Researcher: A tryptophan stands out at this site, sharing a helical surface with phenylalanines, a tyrosine and several acidic side chains. The target is a sigma factor from Microbacteriaceae, possibly just one domain of it: MLEGMVIDGLEIPDDGTTRVDRVGVLLGRIAEGDESAFARLYDLLSPRVFGLIVATVGDRAQSERVLQDVFLEVWRAAARFAPAGERGRPWVLAIAQRRAADAATA

The starting binder is a 118-residue nanobody, numbered sequentially along its chain: QVQLVEYGGGSVQAGGYLRLSCVASGSTALIITMGWYRQAPGKERELVASITKFDTTNYADSVKGRFTISRDNAKNTVYLQMNSLKPEDTAVYYCAAENLLSGRPTYWGQGTQVTVSS

This is the structural model for those sequences.
């Protein structure tokens, strides 16, 4: 089940382990206001998030505005990320999917 | 903290050209858009051109076809090539950078004067 999500290795790691949730660790630090962690998260995920948004929205300029809105929501909502029950990448991609869908129907 | 330094302003005759550059330094990790604004005496500062990390450009209608913005990611530098200059382009030109968290230009250069004589 991969609908609305780009999962290309983070849940199936190269070395056969799934224990490290690098995005989740960054989200924990972002929840504490760590701008460096936020910058690292943006560098890590923004190309893939942008691709998901473009696939839904089409227009590049609109897609970049949606991308910004996605990461602003990540910044503001990181404290609600629950690492015991969630993984970071899917959590971010869910925000991206919702905002891209909203933008496509506006 | 981000510092922006403009280069390349000056005086030219109408129909001439100038090339501006802006070098960004400091904590640039979250800078997502850089661009140029201008302010003529007695007028509000207006967007001239901007460019994003994904190379999406935006231009004021008054400069489309005459001005070209470009960037060099390795140098954190943006350029504004200004061709077919008109007296109405006379203004102080400011480099600006937008931080992702603010959603608007947060950092500004000191400005460089561009004067276009008839």
């Amino acid at each position: 089940m991969l609908e609305g999500m780009v999962i290309d290795g983070l849940e199936i790691p190269d070395d056969g382990t799934t224990r490290v949730d690098r995005v989740g660790v960054l989200l924990g630090r972002i929840a504490e206001g760590d701008e460096s962690a936020f910058a690292r998260l943006y560098d890590l995920l923004s190309p893939r998030v942008f691709g998901l948004i473009v696939a839904t929205v089409g227009d590049r300029a609109q897609s970049e505005r949606v991308l910004q809105d996605v990461f602003l929501e990540v910044w503001r909502a990181a404290a609600r990320f629950a690492p015991a029950g969630e993984r970071g990448r899917p959590w971010v991609l869910a925000i991206a999917q919702r905002r891209a869908a909203d933008a496509a129907t506006a | 903290q981000v510092q922006l330094v403009e280069y390349g302003g000056g005086s030219v005759q109408a129909g001439g050209y100038l090339r501006l550059s802006c070098v960004a330094s400091g904590s640039t990790a979250l800078i997502i858009t850089m661009g140029w604004y201008r302010q003529a005496p007695g007028k509000e500062r207006e967007l001239v051109a901007s460019i994003t990390k994904f190379d999406t450009t935006n231009y004021a209608d008054s400069v489309k076809g005459r001005f070209t913005i470009s960037r060099d990611n390795a140098k954190n530098t943006v350029y504004l090539q200004m061709n077919s200059l008109k007296p109405e382009d006379t203004a102080v030109y400011y480099c600006a950078a937008e931080n992702l968290l603010s959603g608007r230009p947060t950092y500004w250069g000191q400005g460089t004067q561009v004067t276009v004589s008839s």

How do they meet?

Modeller: Every complex here is a model, so the binding outcomes are predictions too, with nothing measured. The binder's CDR1 lies against the target's Phe38, Ala39, Tyr42 and Gln68. CDR2 covers Phe50, Glu64 and Leu67, and CDR3 reaches that tryptophan, Trp75. Each trial is compared with the incumbent, the best design so far.

Researcher: Take T56M. The binder's Thr56, in CDR2, touches the target's Ala61 and hydrogen-bonds to Glu64.

Modeller: Predicted affinity decreases. Methionine rests against Arg60 and Glu64 without the hydrogen bond, and a long, flexible chain may suit this polar spot poorly.

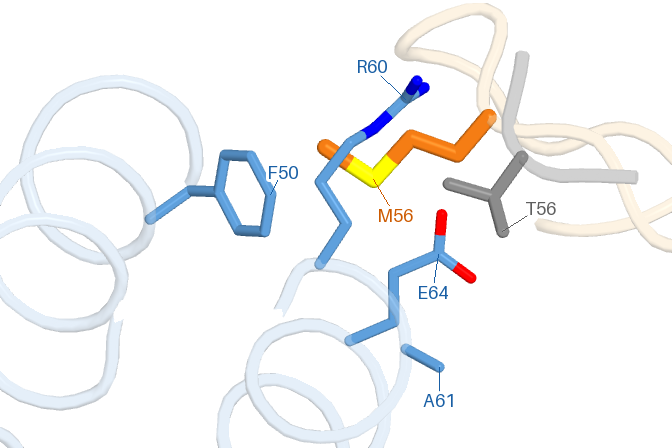
T56M beside the target's Phe50, Arg60, Ala61 and Glu64, with the old side chain gray, the new one orange and target residues blue. These views use one predicted model apiece and draw its polar contacts as dashes; the text counts only contacts that most of the models share.

Researcher: What about L30Y, I32V and L101N together? The binder's Leu30 contacts Phe38 and Ala39, Ile32 contacts Tyr42 and Gln68, and Leu101 in CDR3 meets Glu35, Phe38 and Trp75.

Modeller: That comes out far behind in the prediction, with no reliable placement of the binder. Polar asparagine may be a poor partner for those aromatic rings, but the three substitutions can't be separated.

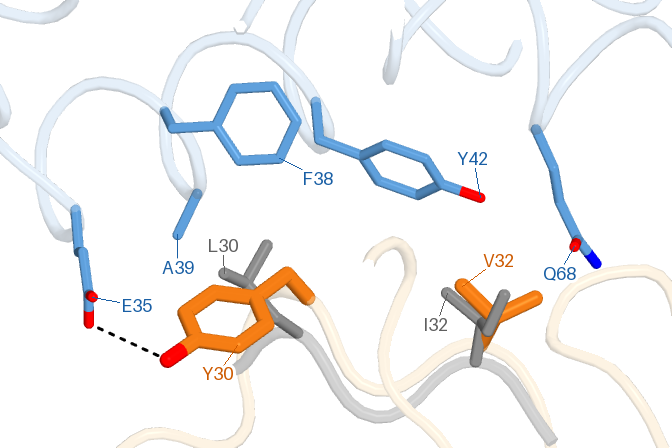
L30Y and I32V with the target's Glu35, Phe38, Ala39, Tyr42 and Gln68.

Researcher: And A29S? In CDR1, Ala29 only grazes the target's Ala39.

Modeller: Predicted affinity increases, and this becomes the incumbent. Serine sits against Ala39 and hydrogen-bonds to Asp43, so a slightly larger side chain seems to reach target surface that alanine leaves unused.

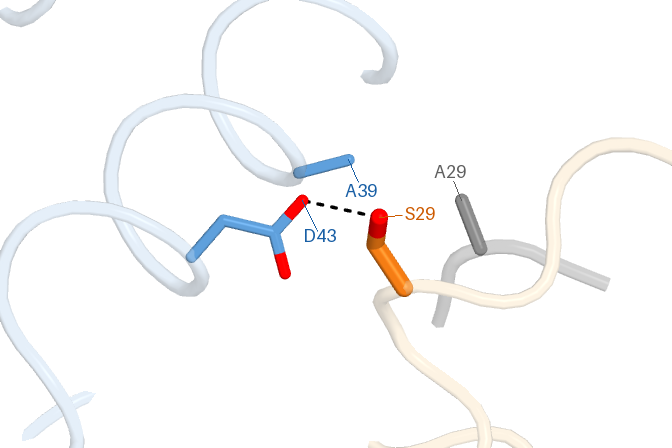
A29S near the target's Ala39 and Asp43.

Researcher: Now I32S, T52V and F54W. Ile32 touches Gln68. In CDR2, Thr52 hydrogen-bonds to Glu64, while Phe54 lies against Phe50, Glu64 and Leu67, its backbone bonded to Arg60.

Modeller: Predicted affinity decreases sharply, and the binding geometry is uncertain. Valine can't replace threonine's hydrogen bond and serine offers less nonpolar surface than isoleucine, though no substitution can be singled out.

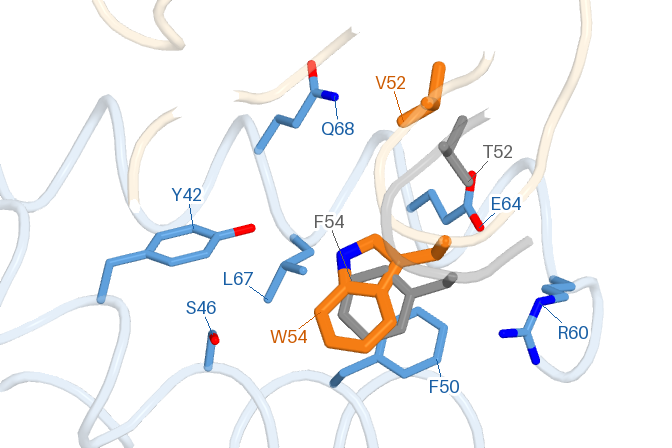
F54W and T52V among the target's Tyr42, Phe50, Arg60, Glu64 and Leu67.

Researcher: How does T56V fare? Thr56 donates a hydrogen bond to the target's Glu64.

Modeller: The prediction is about level, so threonine stays. Valine contacts Arg60, Ala61 and Glu64. Elsewhere, the binder's Phe54 gains Ser46 and Pro47, and Tyr42 trades the binder's Lys53 for Ile32. That hydrogen bond looks dispensable when the compact, branched shape is kept.

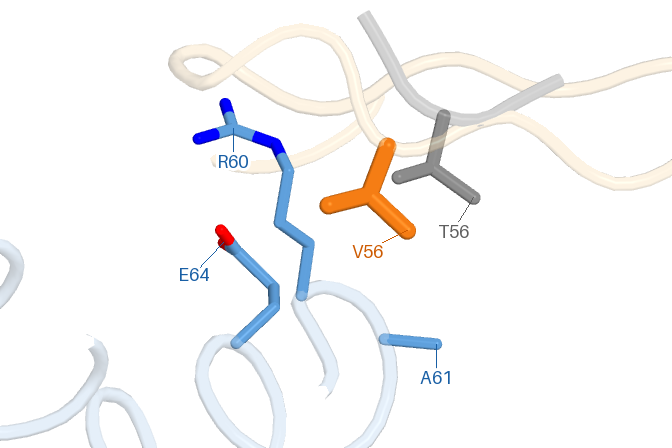
T56V with the target's Arg60, Ala61 and Glu64.

Researcher: Consider I32L with F54R. Ile32 meets Gln68, and Phe54 covers Phe50, Glu64 and Leu67.

Modeller: The pair comes out behind in the prediction. Leu32 moves to Tyr42, and Arg54 keeps Phe50, Glu64 and the backbone bond but loses Leu67. The binder's Thr56 gains a hydrogen bond to Arg60, while its Leu30 loses Tyr42 and its Leu100 loses Leu72. Thinner hydrophobic packing is a plausible cause.

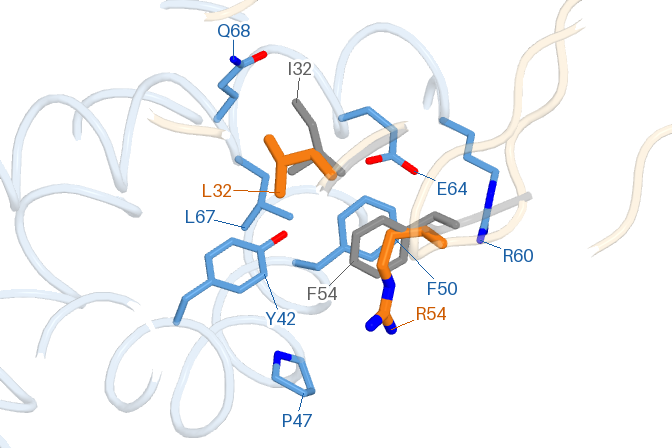
F54R and I32L with the target's Tyr42, Phe50, Glu64, Leu67 and Gln68.

Researcher: Then L30F, F54Y and T56R? Leu30 touches Phe38, Ala39 and Tyr42, Phe54 occupies the Phe50 and Leu67 patch, and Thr56 bonds to Glu64.

Modeller: There is a large decrease in predicted affinity. Phe30 loses Tyr42, yet Tyr54 keeps phenylalanine's contacts and Arg56 forms a salt bridge with Glu64. The contacts don't explain so large a drop, and a new salt bridge is no guarantee of a better prediction.

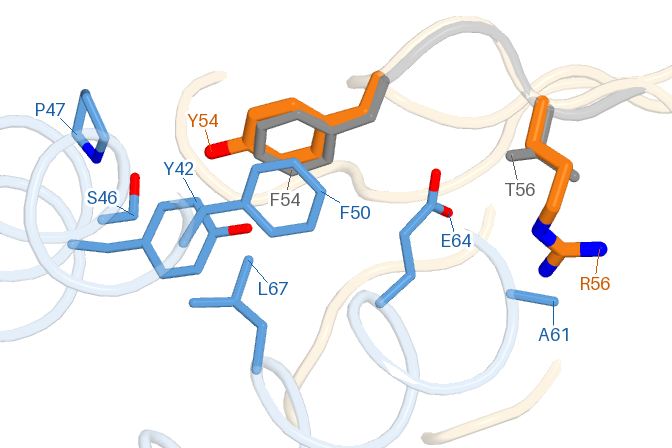
F54Y and T56R with the target's Phe50, Ala61, Glu64 and Leu67.

Researcher: What of F54Q with T56K? Again, Phe54 lies against Phe50, Glu64 and Leu67, and Thr56 bonds to Glu64.

Modeller: This variant falls far behind in the prediction and has no trustworthy binding arrangement. Glutamine probably covers the hydrophobic patch less well than a ring, and lysine puts another long chain at 56. Either could contribute.

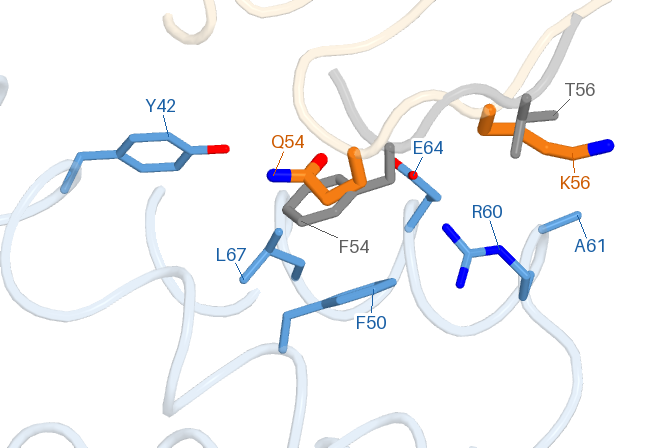
F54Q and T56K with the target's Phe50, Arg60, Ala61, Glu64 and Leu67.

Researcher: Take S29V. The binder's Ser29 touches Ala39 and hydrogen-bonds to Asp43.

Modeller: Predicted affinity is essentially unchanged, and serine stays. Valine contacts both residues without a hydrogen bond, which suggests that filling this space can serve as well as bonding to Asp43.

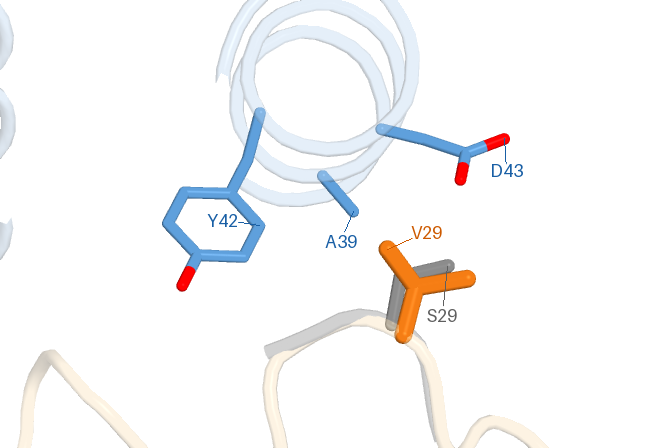
S29V beside the target's Ala39, Tyr42 and Asp43.

Researcher: And I31V with F54W? Ile31, in CDR1, has no lasting contact with the target, while Phe54 has its place against Phe50, Glu64 and Leu67.

Modeller: Together they come out ahead in the prediction and form the new incumbent. Val31 stays off the target, Trp54 keeps the same partners and the backbone bond to Arg60, and the binder's Thr52 loses some contact with Glu64. The broader ring may cover the patch better, although Val31 could help indirectly. Tryptophan alone is now an unlikely explanation for the earlier drop with I32S and T52V.

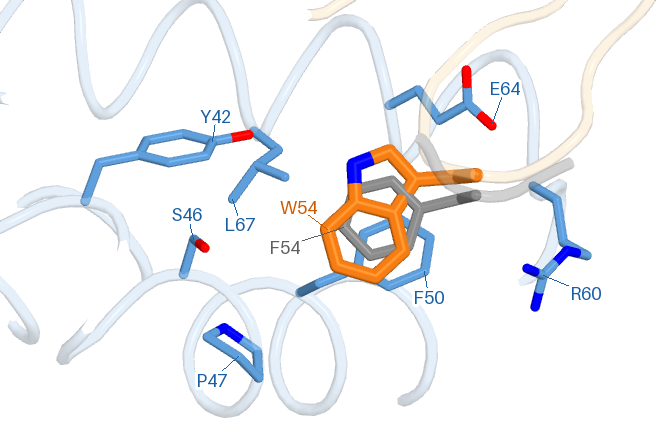
F54W among the target's Ser46, Pro47, Phe50, Arg60, Glu64 and Leu67.

Researcher: What does I32N do? Ile32 rests against the target's Gln68.

Modeller: Predicted affinity decreases. Asparagine hydrogen-bonds to Tyr42 instead, while the binder's Leu100 loses Leu72 and its Leu101 loses Glu35. A nonpolar residue here may help seat CDR3.

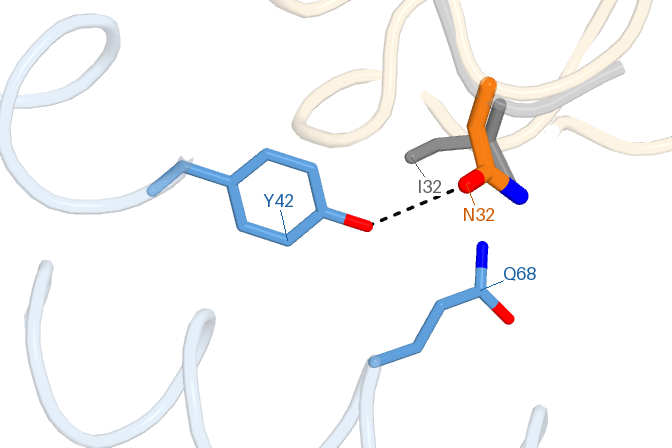
I32N with the target's Tyr42 and Gln68.

Researcher: And I32V, at that same contact with Gln68?

Modeller: It draws level in the prediction, so isoleucine remains. Valine only brushes Tyr42 and Gln68, so branched, nonpolar character may matter more than close contact. This also points to L30Y or L101N as the likelier trouble in their shared trial.

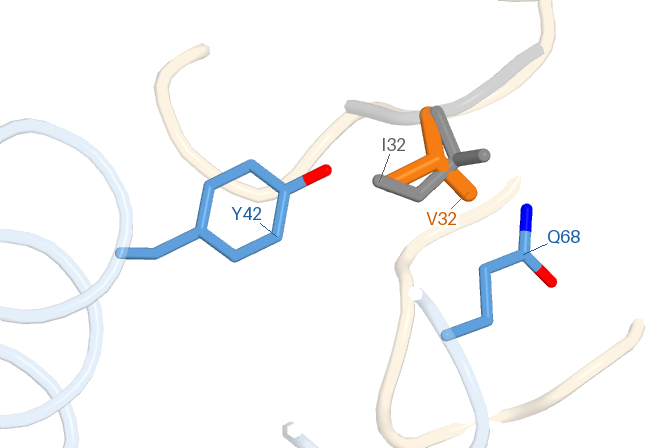
I32V with the target's Tyr42 and Gln68.

Researcher: Now T52S with T106D. Thr52 hydrogen-bonds to Glu64, and Thr106 in CDR3 makes no consistent target contact.

Modeller: Predicted affinity holds steady, and neither is kept. Serine preserves the hydrogen bond and Asp106 stays clear of the target, so threonine's methyl group at 52 appears unnecessary.

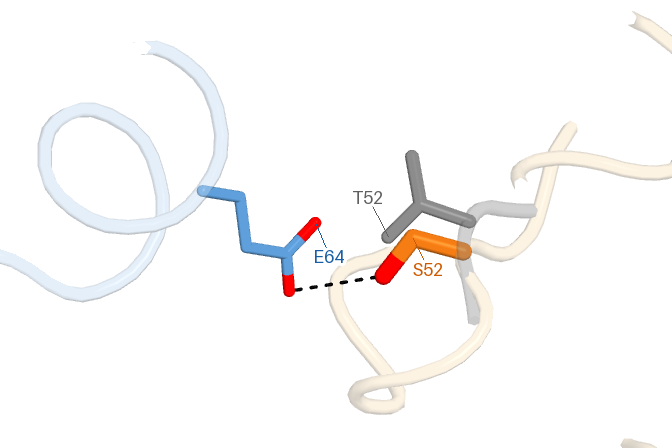
T52S beside the target's Glu64.

Researcher: What about E98T and N99Y? Both positions are in CDR3, and neither residue regularly touches the target.

Modeller: Predicted affinity increases, and both pass into the incumbent. Tyr99 reaches Glu35 with a hydrogen bond, and the binder's Thr52 regains its closer contact with Glu64. Thr98 touches nothing on the target, but removing a negative charge could help against an acidic partner, so the credit can't be divided.

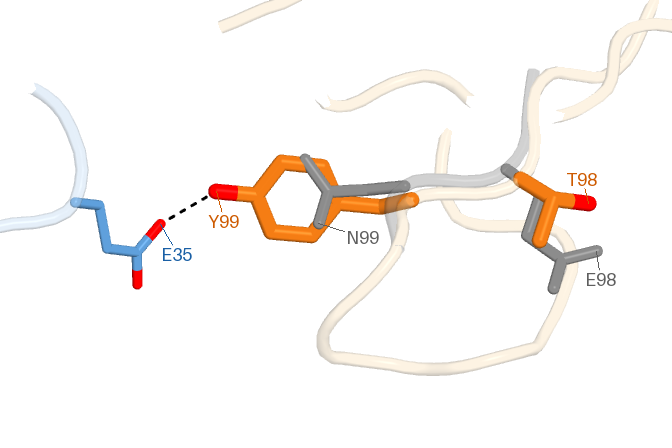
N99Y and E98T with the target's Glu35.

Researcher: Consider L101I. The binder's Leu101 nestles against Glu35, Phe38 and Trp75.

Modeller: It comes out far behind in the prediction. Isoleucine touches the same residues, so the contacts don't account for it. Branching nearer the backbone may strain the loop or fit the rings less snugly.

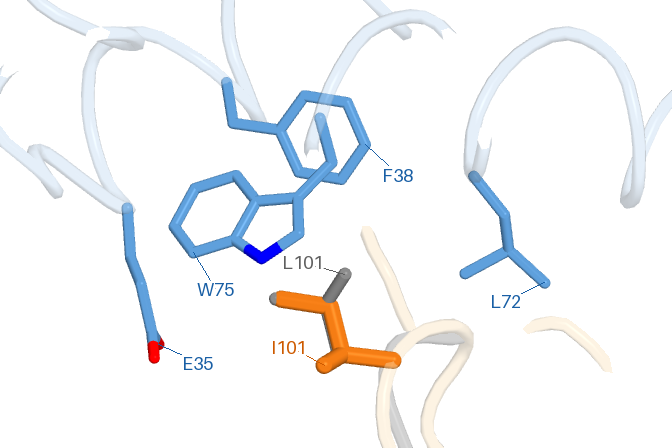
L101I with the target's Glu35, Phe38, Leu72 and Trp75.

Researcher: How about I32Y with K53I? Ile32 contacts Gln68, and Lys53 in CDR2 skims Tyr42 and Asp43.

Modeller: Predicted affinity decreases steeply, and the binder has no dependable position. Tyrosine may be too bulky at 32, or the lysine's charge may be useful near Asp43.

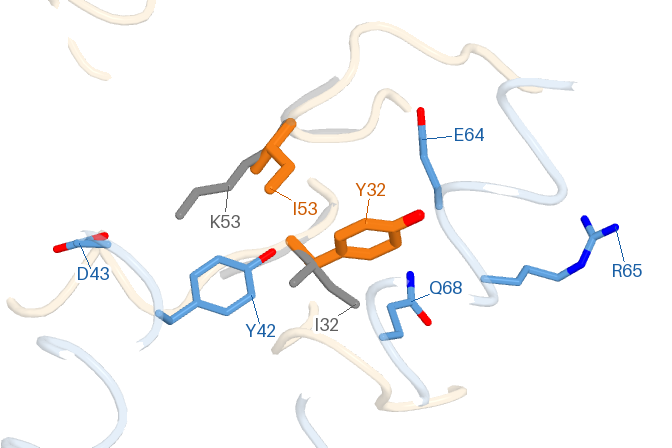
I32Y and K53I, laid onto the earlier design's pose, with the target's Tyr42, Asp43, Glu64, Arg65 and Gln68.

Researcher: Then L100K and L101F? In CDR3, Leu100 contacts Phe38, Tyr42, Gln68 and Leu72, while Leu101 meets Glu35, Phe38 and Trp75.

Modeller: The prediction puts this far behind, without a convincing complex. Lysine would bring a charge into a largely hydrophobic patch, and phenylalanine might crowd Trp75, but both reasons are tentative.

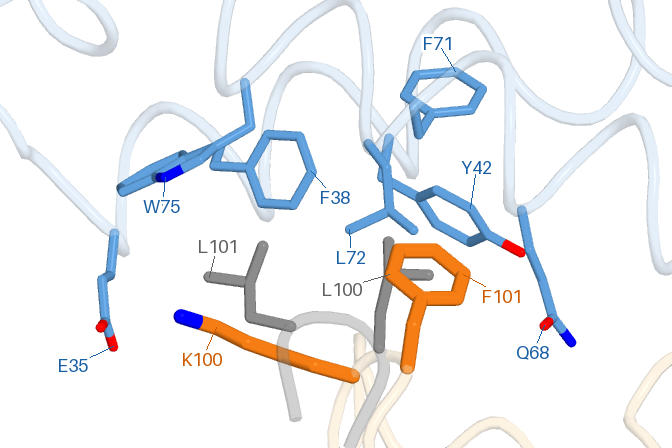
L100K and L101F with the target's Phe38, Tyr42, Gln68, Leu72 and Trp75.

Researcher: And T33A, T52S and S102T? Thr52 touches and hydrogen-bonds to Glu64. Thr33 in CDR1 and Ser102 in CDR3 have no persistent target contacts.

Modeller: This comes out ahead in the prediction and becomes the incumbent. Ser52 keeps the hydrogen bond, and Ala33 and Thr102 remain off the target. The binder's Lys53 gains Tyr42, while its Leu100 loses Leu72. T52S shows no gain alongside T106D, so the other substitutions may be adjusting the loops, though the contacts leave this unresolved.

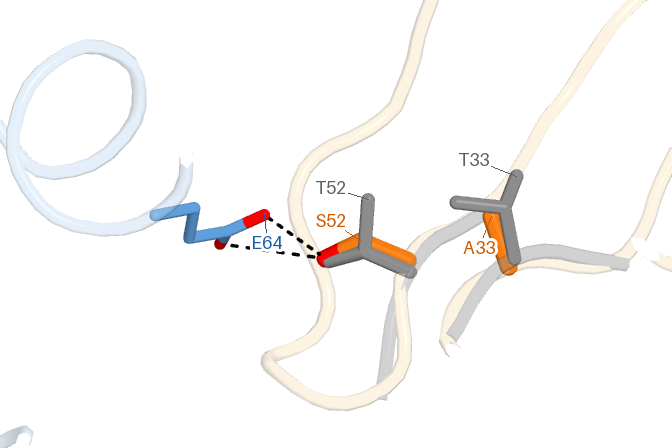
T52S and T33A with the target's Glu64.

Researcher: Which design is best overall?

Modeller: That last one, carrying A29S, I31V, T33A, T52S, F54W, E98T, N99Y and S102T. It comes out far ahead of the start in the prediction, with a confidently modelled interface: QVQLVEYGGGSVQAGGYLRLSCVASGSTSLVIAMGWYRQAPGKERELVASISKWDTTNYADSVKGRFTISRDNAKNTVYLQMNSLKPEDTAVYYCAATYLLTGRPTYWGQGTQVTVSS

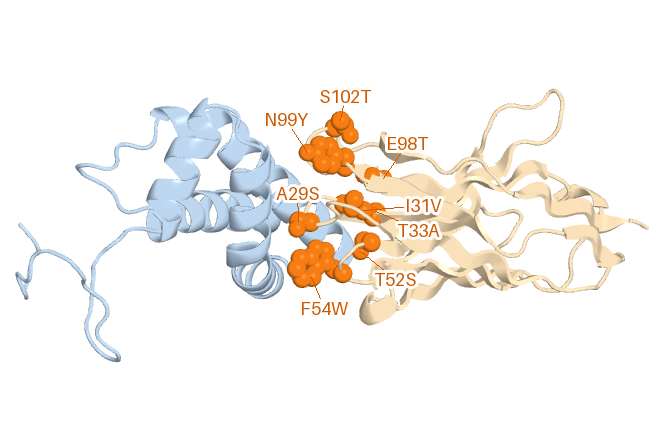
The whole final complex, target pale blue and binder pale orange, with side chains that differ from the start as orange spheres.

Researcher: So what does this target want from a binder?

Modeller: The predictions favor covering two hydrophobic patches. Around the target's Phe38, Tyr42 and Trp75, they favor leucines at binder positions 30, 100 and 101, with the clearest evidence at 101. Over Phe50 and Leu67, they favor tryptophan or phenylalanine at 54, its backbone bonded to Arg60. Position 32, near Gln68, suits isoleucine or valine.

At the acidic margins, the favored design uses neutral hydroxyl groups: Ser29 for Asp43, Ser52 and Thr56 for Glu64, and Tyr99 for Glu35. Valine does about as well at 29 and 56, so fit seems to count as much as hydrogen bonding there.

The predictions argue against isoleucine at 101, asparagine at 32 and methionine at 56. Less certainly, because these come only in combinations, they also disfavor aromatic rings at 30, arginine or glutamine at 54, and long, positively charged side chains at 56 or 100.